# Side-chain replacements in a nanobody designed against KdpE

The target was KdpE, the OmpR-family response regulator of the KDP operon, from Actinomycetes.

Target sequence: MGDLVIDLARKRVAREGTDVRLTPTEWAFLELLARNAGRLVTREQVLREVWGPGYEHESHYLRVYAAQLRRKLEADPARPRHLLTTSGLGYTLEP

Starting nanobody, numbered sequentially: DVQLQASGGGSVQAGGSLRLSCVASQNISDDYLQGWYRQVPGSQRERVALILADYTSYAGSVEGRFTISRDNAKNSIYLQMNNLKPEDSAVYYCRAEDYGDYWGQGTQVTVSS

This is the structural model for those sequences.
């Protein structure tokens, strides 16, 4: 990913050479998408994997955390190039 | 490190109301998850109500009766509990998560028939 470097082993992410601090929940969300890079991860899967069982219907939380990640990681959060939403379905991380 | 202090519990008759408060020792952005859980002895803690930014969610058993709110100026969240039922009796815990995961000490709610 040109301007975005994700190091899963060290649990770090950098944008244009500068490390970006994430909360544990923000990291867990990004990590799940990065392990499935290029593929759709459904809203239910993200909620289950990041927050655990019983949260599968809390889709508003995904919108807030996706916005937080975009503000930290995208050059233009309003026009994301990496963290993409497929409306009604889920999220994809594009390299 | 953030400390959470829960208060407002007590004893009421069924049909009554209580308002719980949870004060954080320092500011927690409203972009991070906060909420209320409850536990009866011998059971796991269960989610009651969550708040994140302007979004709220509730367990089905309390929806329409409980309202979670936040006052950022006071570093506090609240749970307004109306039309209380005996099955609402539990210890209520507040929770907040940012770079850490914080829990209050609990406040007892007892609803008698």

All structures and outcomes came from a prediction model, not from measurement.

## D31Y/L33W/L50E

D31Y/L33W/L50E made the nanobody far more likely to bind, by the model. In CDR1, Y31 settled against target Q68, and W33 lay against target W51, Y55 and Y61, where leucine had only grazed the surface. In CDR2, L50 had rested on target Y61, whereas E50 hydrogen-bonded to target Y55 and Y61. Framework R47 also reached the backbone of target G54.

A broad ring and a hydrogen-bond acceptor plausibly suited this tyrosine-rich patch, although no replacement was tested alone. All three were carried forward.

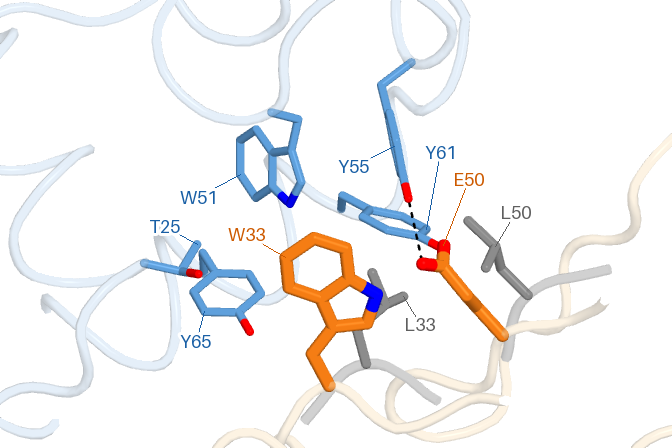
L33W/L50E near target W51, Y55 and Y61, with old side chains gray, new ones orange and target residues blue. The close-ups each come from a single predicted structure, whose polar contacts are dashed; a bond that most other predictions lack is treated as absent in the text.

## Y55I/E97L/Y99Q

With Y55I/E97L/Y99Q, predicted binding became far less likely. The binder's Y55 (CDR2) had hydrogen-bonded to target E58, and its E97 (CDR3) to target T25, while its Y99 had covered target R21, L22 and T23. The candidate could not be placed reliably, perhaps because two rings and a polar anchor were lost together.

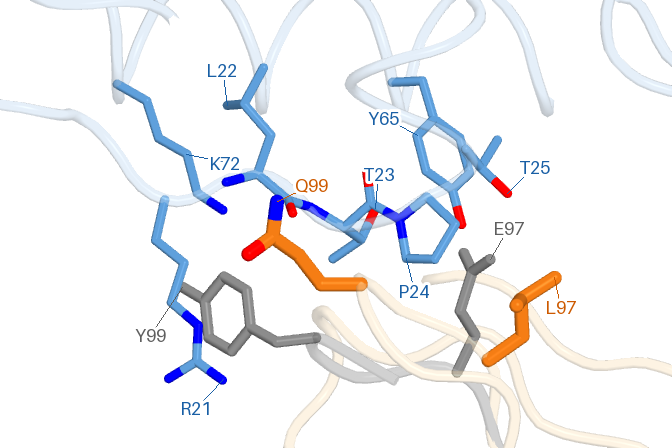
E97L/Y99Q laid onto the earlier pose, beside target R21 through T25.

## E50Y/Y55E/S57H

The model judged E50Y/Y55E/S57H less likely to bind than the best design so far. These CDR2 replacements found new partners: Y50 and H57 met target H60, and E55 formed a salt bridge with target R63. However, the hydrogen bonds from these positions to target Y55, E58 and Y61 disappeared, and binder W33 left target W51 and Y55. The new contacts apparently did not repay those losses.

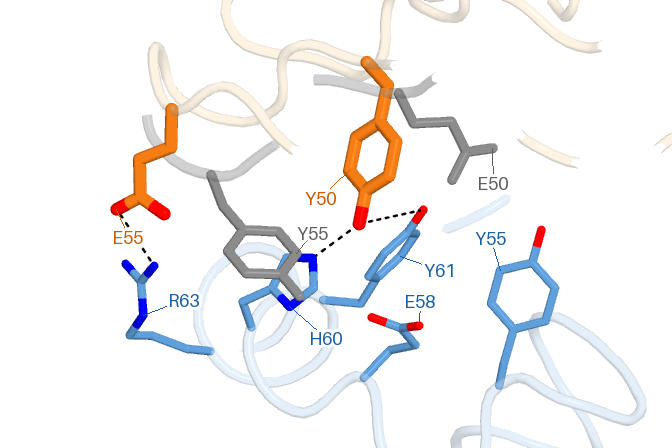
E50Y/Y55E with target Y55, E58, H60, Y61 and R63.

## Y31D/E50L/L52V

Y31D/E50L/L52V was far less likely to bind, by the model. It restored two starting residues and shortened binder L52, which had nestled among target Y61, V64 and Y65. No dependable pose emerged, suggesting that binder W33 could not compensate for these changes.

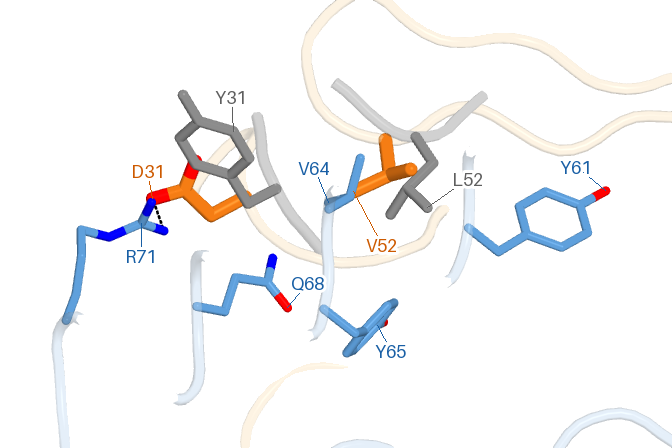
Y31D/L52V with target Y61, V64, Y65 and Q68.

## Y31D/Y32G/E50L

The predicted chance of binding fell sharply with Y31D/Y32G/E50L. Binder L52 was intact this time, and Y32 had only brushed target T23, yet the placement was again uncertain. The shared loss of binder Y31 and E50 was a plausible cause, though glycine may also have loosened CDR1.

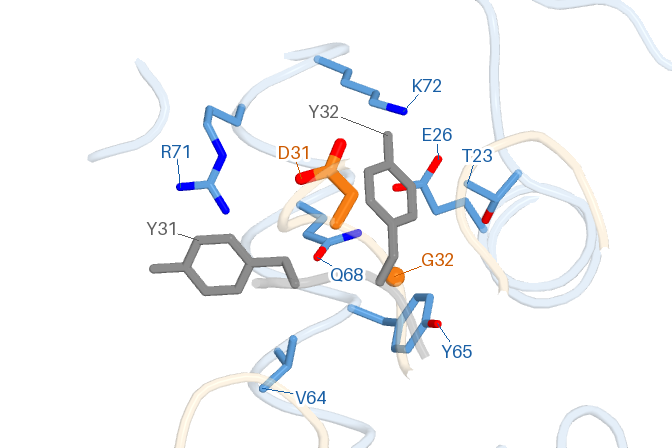
Y31D/Y32G superimposed on the earlier pose, near target T23 and Q68.

## Y32K/W33M/Y99R

Y32K/W33M/Y99R left the nanobody far less likely to bind in the model. K32 made no lasting contact, and M33 kept only target Y61 of tryptophan's aromatic partners. R99 brought its positive charge close to target R21, probably adding repulsion where tyrosine had fitted along the loop.

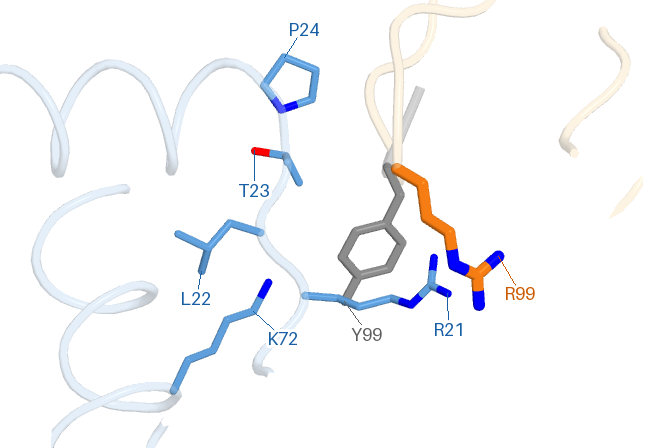
Y99R beside target R21, L22 and T23.

## Y31W/Y55T/S57A/Y99L

Binding was predicted to be far less likely for Y31W/Y55T/S57A/Y99L. The bulkier W31 lost target Q68, binder T55 and A57 gave up the hydrogen bonds to target E58, and L99 retained only target R21. Contacts thinned across all three loops, which probably outweighed new packing by binder Y32 and W33.

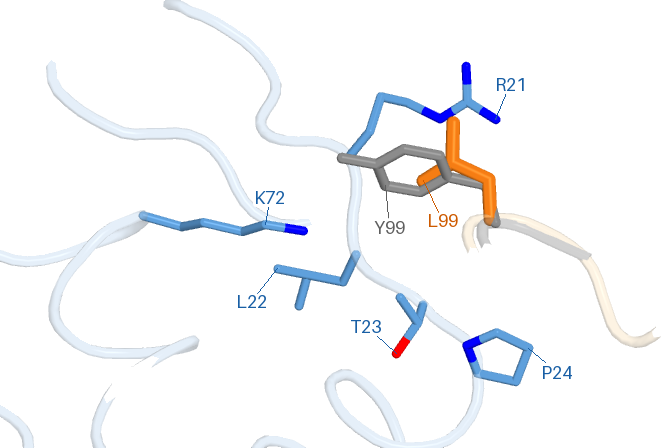
Y99L with target R21, L22, T23 and K72.

## E50F/S57R/D98E

The candidate E50F/S57R/D98E was far less likely to bind, by the model, and had no reliable pose. Phenylalanine could not reproduce binder E50's hydrogen bonds to the target tyrosines. Arginine, though opposite in charge to target E58, may have been too long for serine's place. Binder D98 had been peripheral.

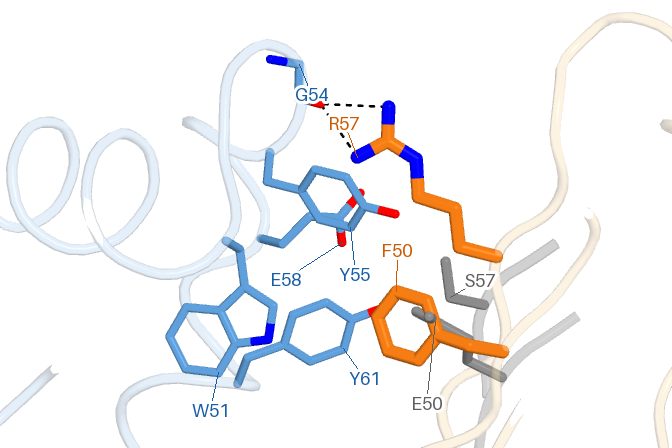
E50F/S57R near target Y55, E58 and Y61.

## Y31W/Y55N/E97T

Y31W/Y55N/E97T greatly lowered the modelled likelihood of binding. It removed the binder's tyrosines from target Q68 and from target H60 and Y61, and shortened the side chain that had reached target T25. With no trustworthy pose, lost packing and reach remained only an inference.

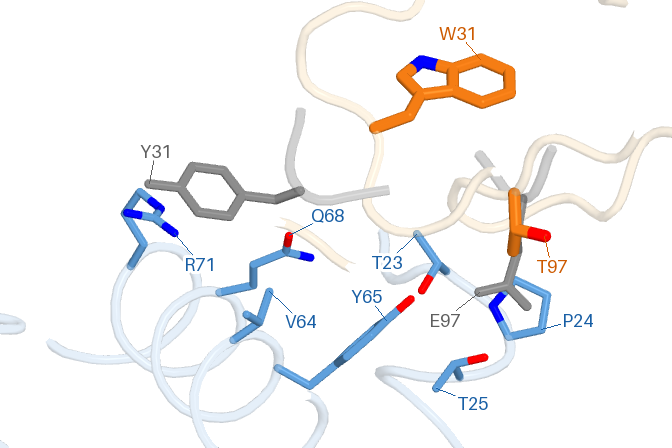
Y31W/E97T laid onto the earlier pose, with target P24, T25 and Q68.

## D54G/D98Y/D101L

D54G/D98Y/D101L made binding more likely, by the model. G54 in CDR2 had no steady contact, while Y98 and L101 in CDR3 merely skimmed the area of target P24. The gains lay nearby: binder A53 met target V64, and E97 added packing against target T25 and a hydrogen bond to target Y65. Binder Y99 lost its bond to target K72.

Removing three aspartates may have let the loops settle differently, though the replaced residues' own contacts explained little. This candidate became the best design so far.

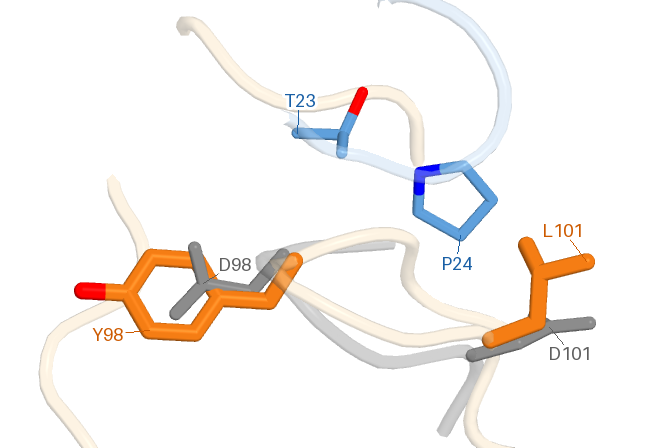
D98Y/D101L beside target T23 and P24.

## S29T/Y32N/T56S

S29T/Y32N/T56S was about as likely to bind as the best design so far, by the model, and was not kept. Binder positions 29 and 56 had no steady contact before or after. N32 gave up tyrosine's contact with target T23, and Y31 slipped from target Q68, at little apparent net cost.

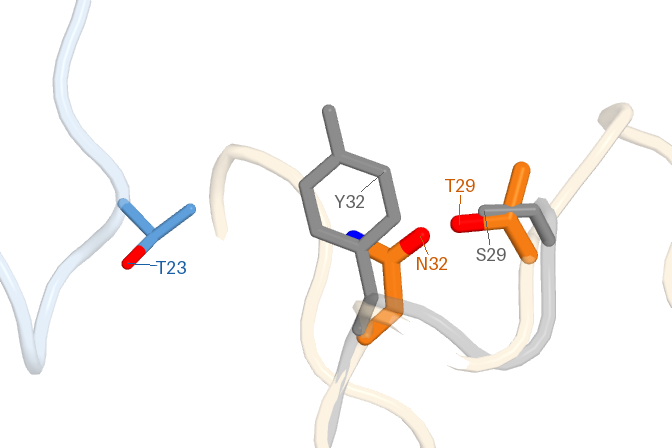
S29T/Y32N with target T23.

## E50N/R95Y/G100N

The model rated E50N/R95Y/G100N far less likely to bind. The shorter, neutral N50 lost the hydrogen bonds to target Y55 and Y61, and binder R47 lost its links to target G54 and E58. Since R95 and G100 in CDR3 had scarcely met the target, position 50 was the likeliest cause, though it was not isolated.

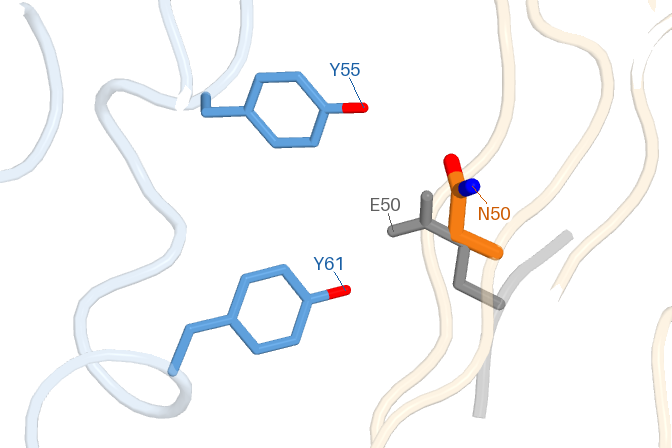
E50N with target Y55 and Y61.

## Y31R/E50R/S57R/Y98F

For Y31R/E50R/S57R/Y98F, the predicted likelihood of binding dropped steeply. Long, positive arginines displaced the binder residues that had engaged target Q68, Y55, Y61 and E58, whereas Y98F altered only a marginal contact. The pose was unresolved, so a mismatch of size or charge could only be inferred.

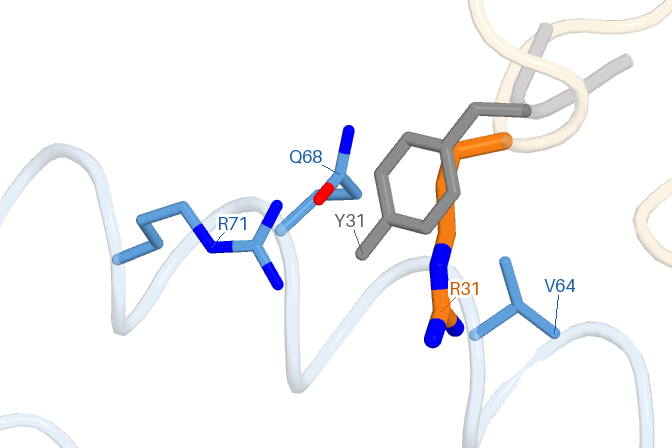
Y31R near target V64, Q68 and R71.

## Y31W/W33H/A53R

Y31W/W33H/A53R was less likely to bind, by the model. W31 again lost target Q68, and R53 only grazed target V64, where alanine had fitted closely. H33 kept target Y61 but exchanged target W51 and Y55 for Y65. Binder Y32 found new partners, which may have softened the loss.

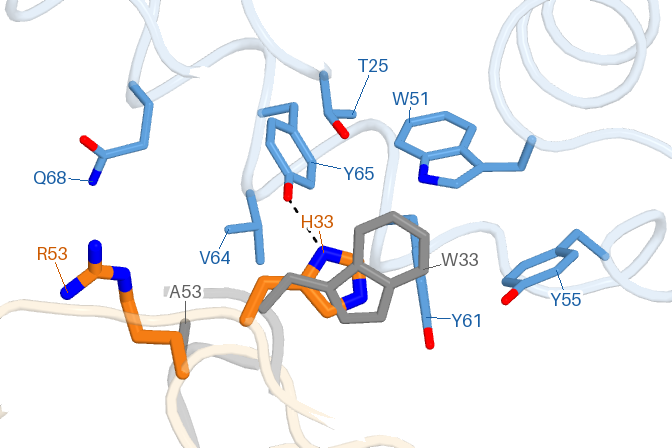
W33H/A53R with target W51, Y55, Y61, V64 and Y65.

## L52M/R95T/Y99S

After L52M/R95T/Y99S, modelled binding was far less likely, and no convincing pose remained. Serine was probably too small to cover target R21 through T23, and flexible methionine may have fitted target Y61, V64 and Y65 less well than leucine. Binder R95 had made little contact, but a structural role was possible.

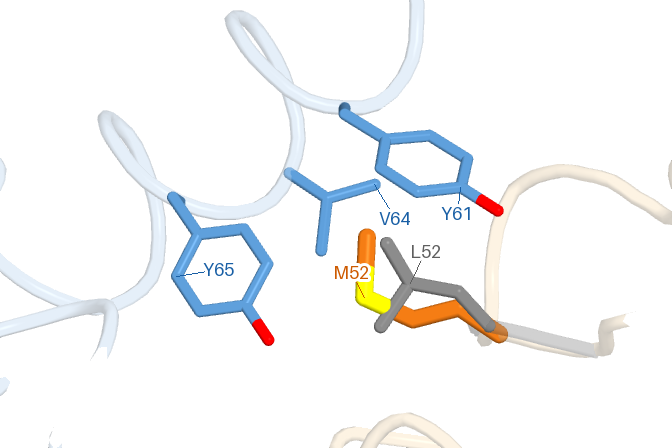
L52M superimposed on the earlier pose, among target Y61, V64 and Y65.

## S29T/Y32N/Q34M/G100E

S29T/Y32N/Q34M/G100E was more likely to bind, by the model, and was kept. T29, N32 and M34 made no steady target contact, and E100 only brushed target P24. Binder W33 gained a hydrogen bond to target Y61, while E97 lost its packing against target T25. S29T/Y32N had brought no gain alongside T56S, hinting at an indirect effect of Q34M or G100E that the contacts did not explain.

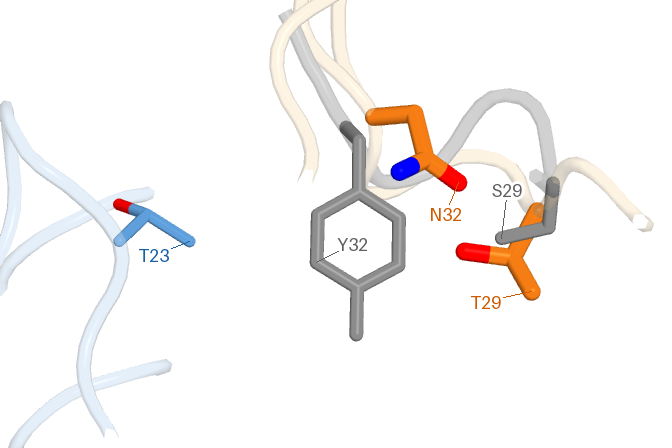
S29T/Y32N beside target T23.

## The resulting design

The best design overall combined D31Y/L33W/L50E, D54G/D98Y/D101L and S29T/Y32N/Q34M/G100E. It had a confidently predicted interface and was far more likely to bind than the starting nanobody, by the model.

Final sequence: DVQLQASGGGSVQAGGSLRLSCVASQNITDYNWMGWYRQVPGSQRERVAEILAGYTSYAGSVEGRFTISRDNAKNSIYLQMNNLKPEDSAVYYCRAEYYELYWGQGTQVTVSS

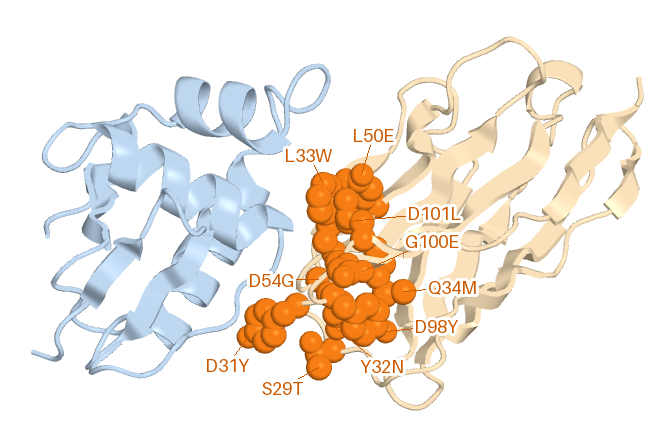
The final complex, with the target pale blue, the binder pale orange and side chains that differ from the start as orange spheres.

## What the predictions favored

At the target's aromatic patch, the predictions favored a broad ring at binder position 33 and a long hydrogen-bond acceptor at 50, supplied by tryptophan and glutamate. Binder L52 and the small A53 provided hydrophobic packing around target V64. Tyrosines suited binder positions 31, 55 and 99, facing target Q68, H60 and the R21 loop respectively. Binder R47 and S57 engaged target E58, while binder E97 hydrogen-bonded to target T23, T25 and Y65.

The predictions disfavored candidates that replaced binder E50, shrank the aromatic residues at 33, 55 or 99, put tryptophan at 31, or introduced arginine at the interface, as beside target R21. Once the central contacts were in place, gains came from their periphery. Because replacements were always made in groups, each single-position preference remained an inference.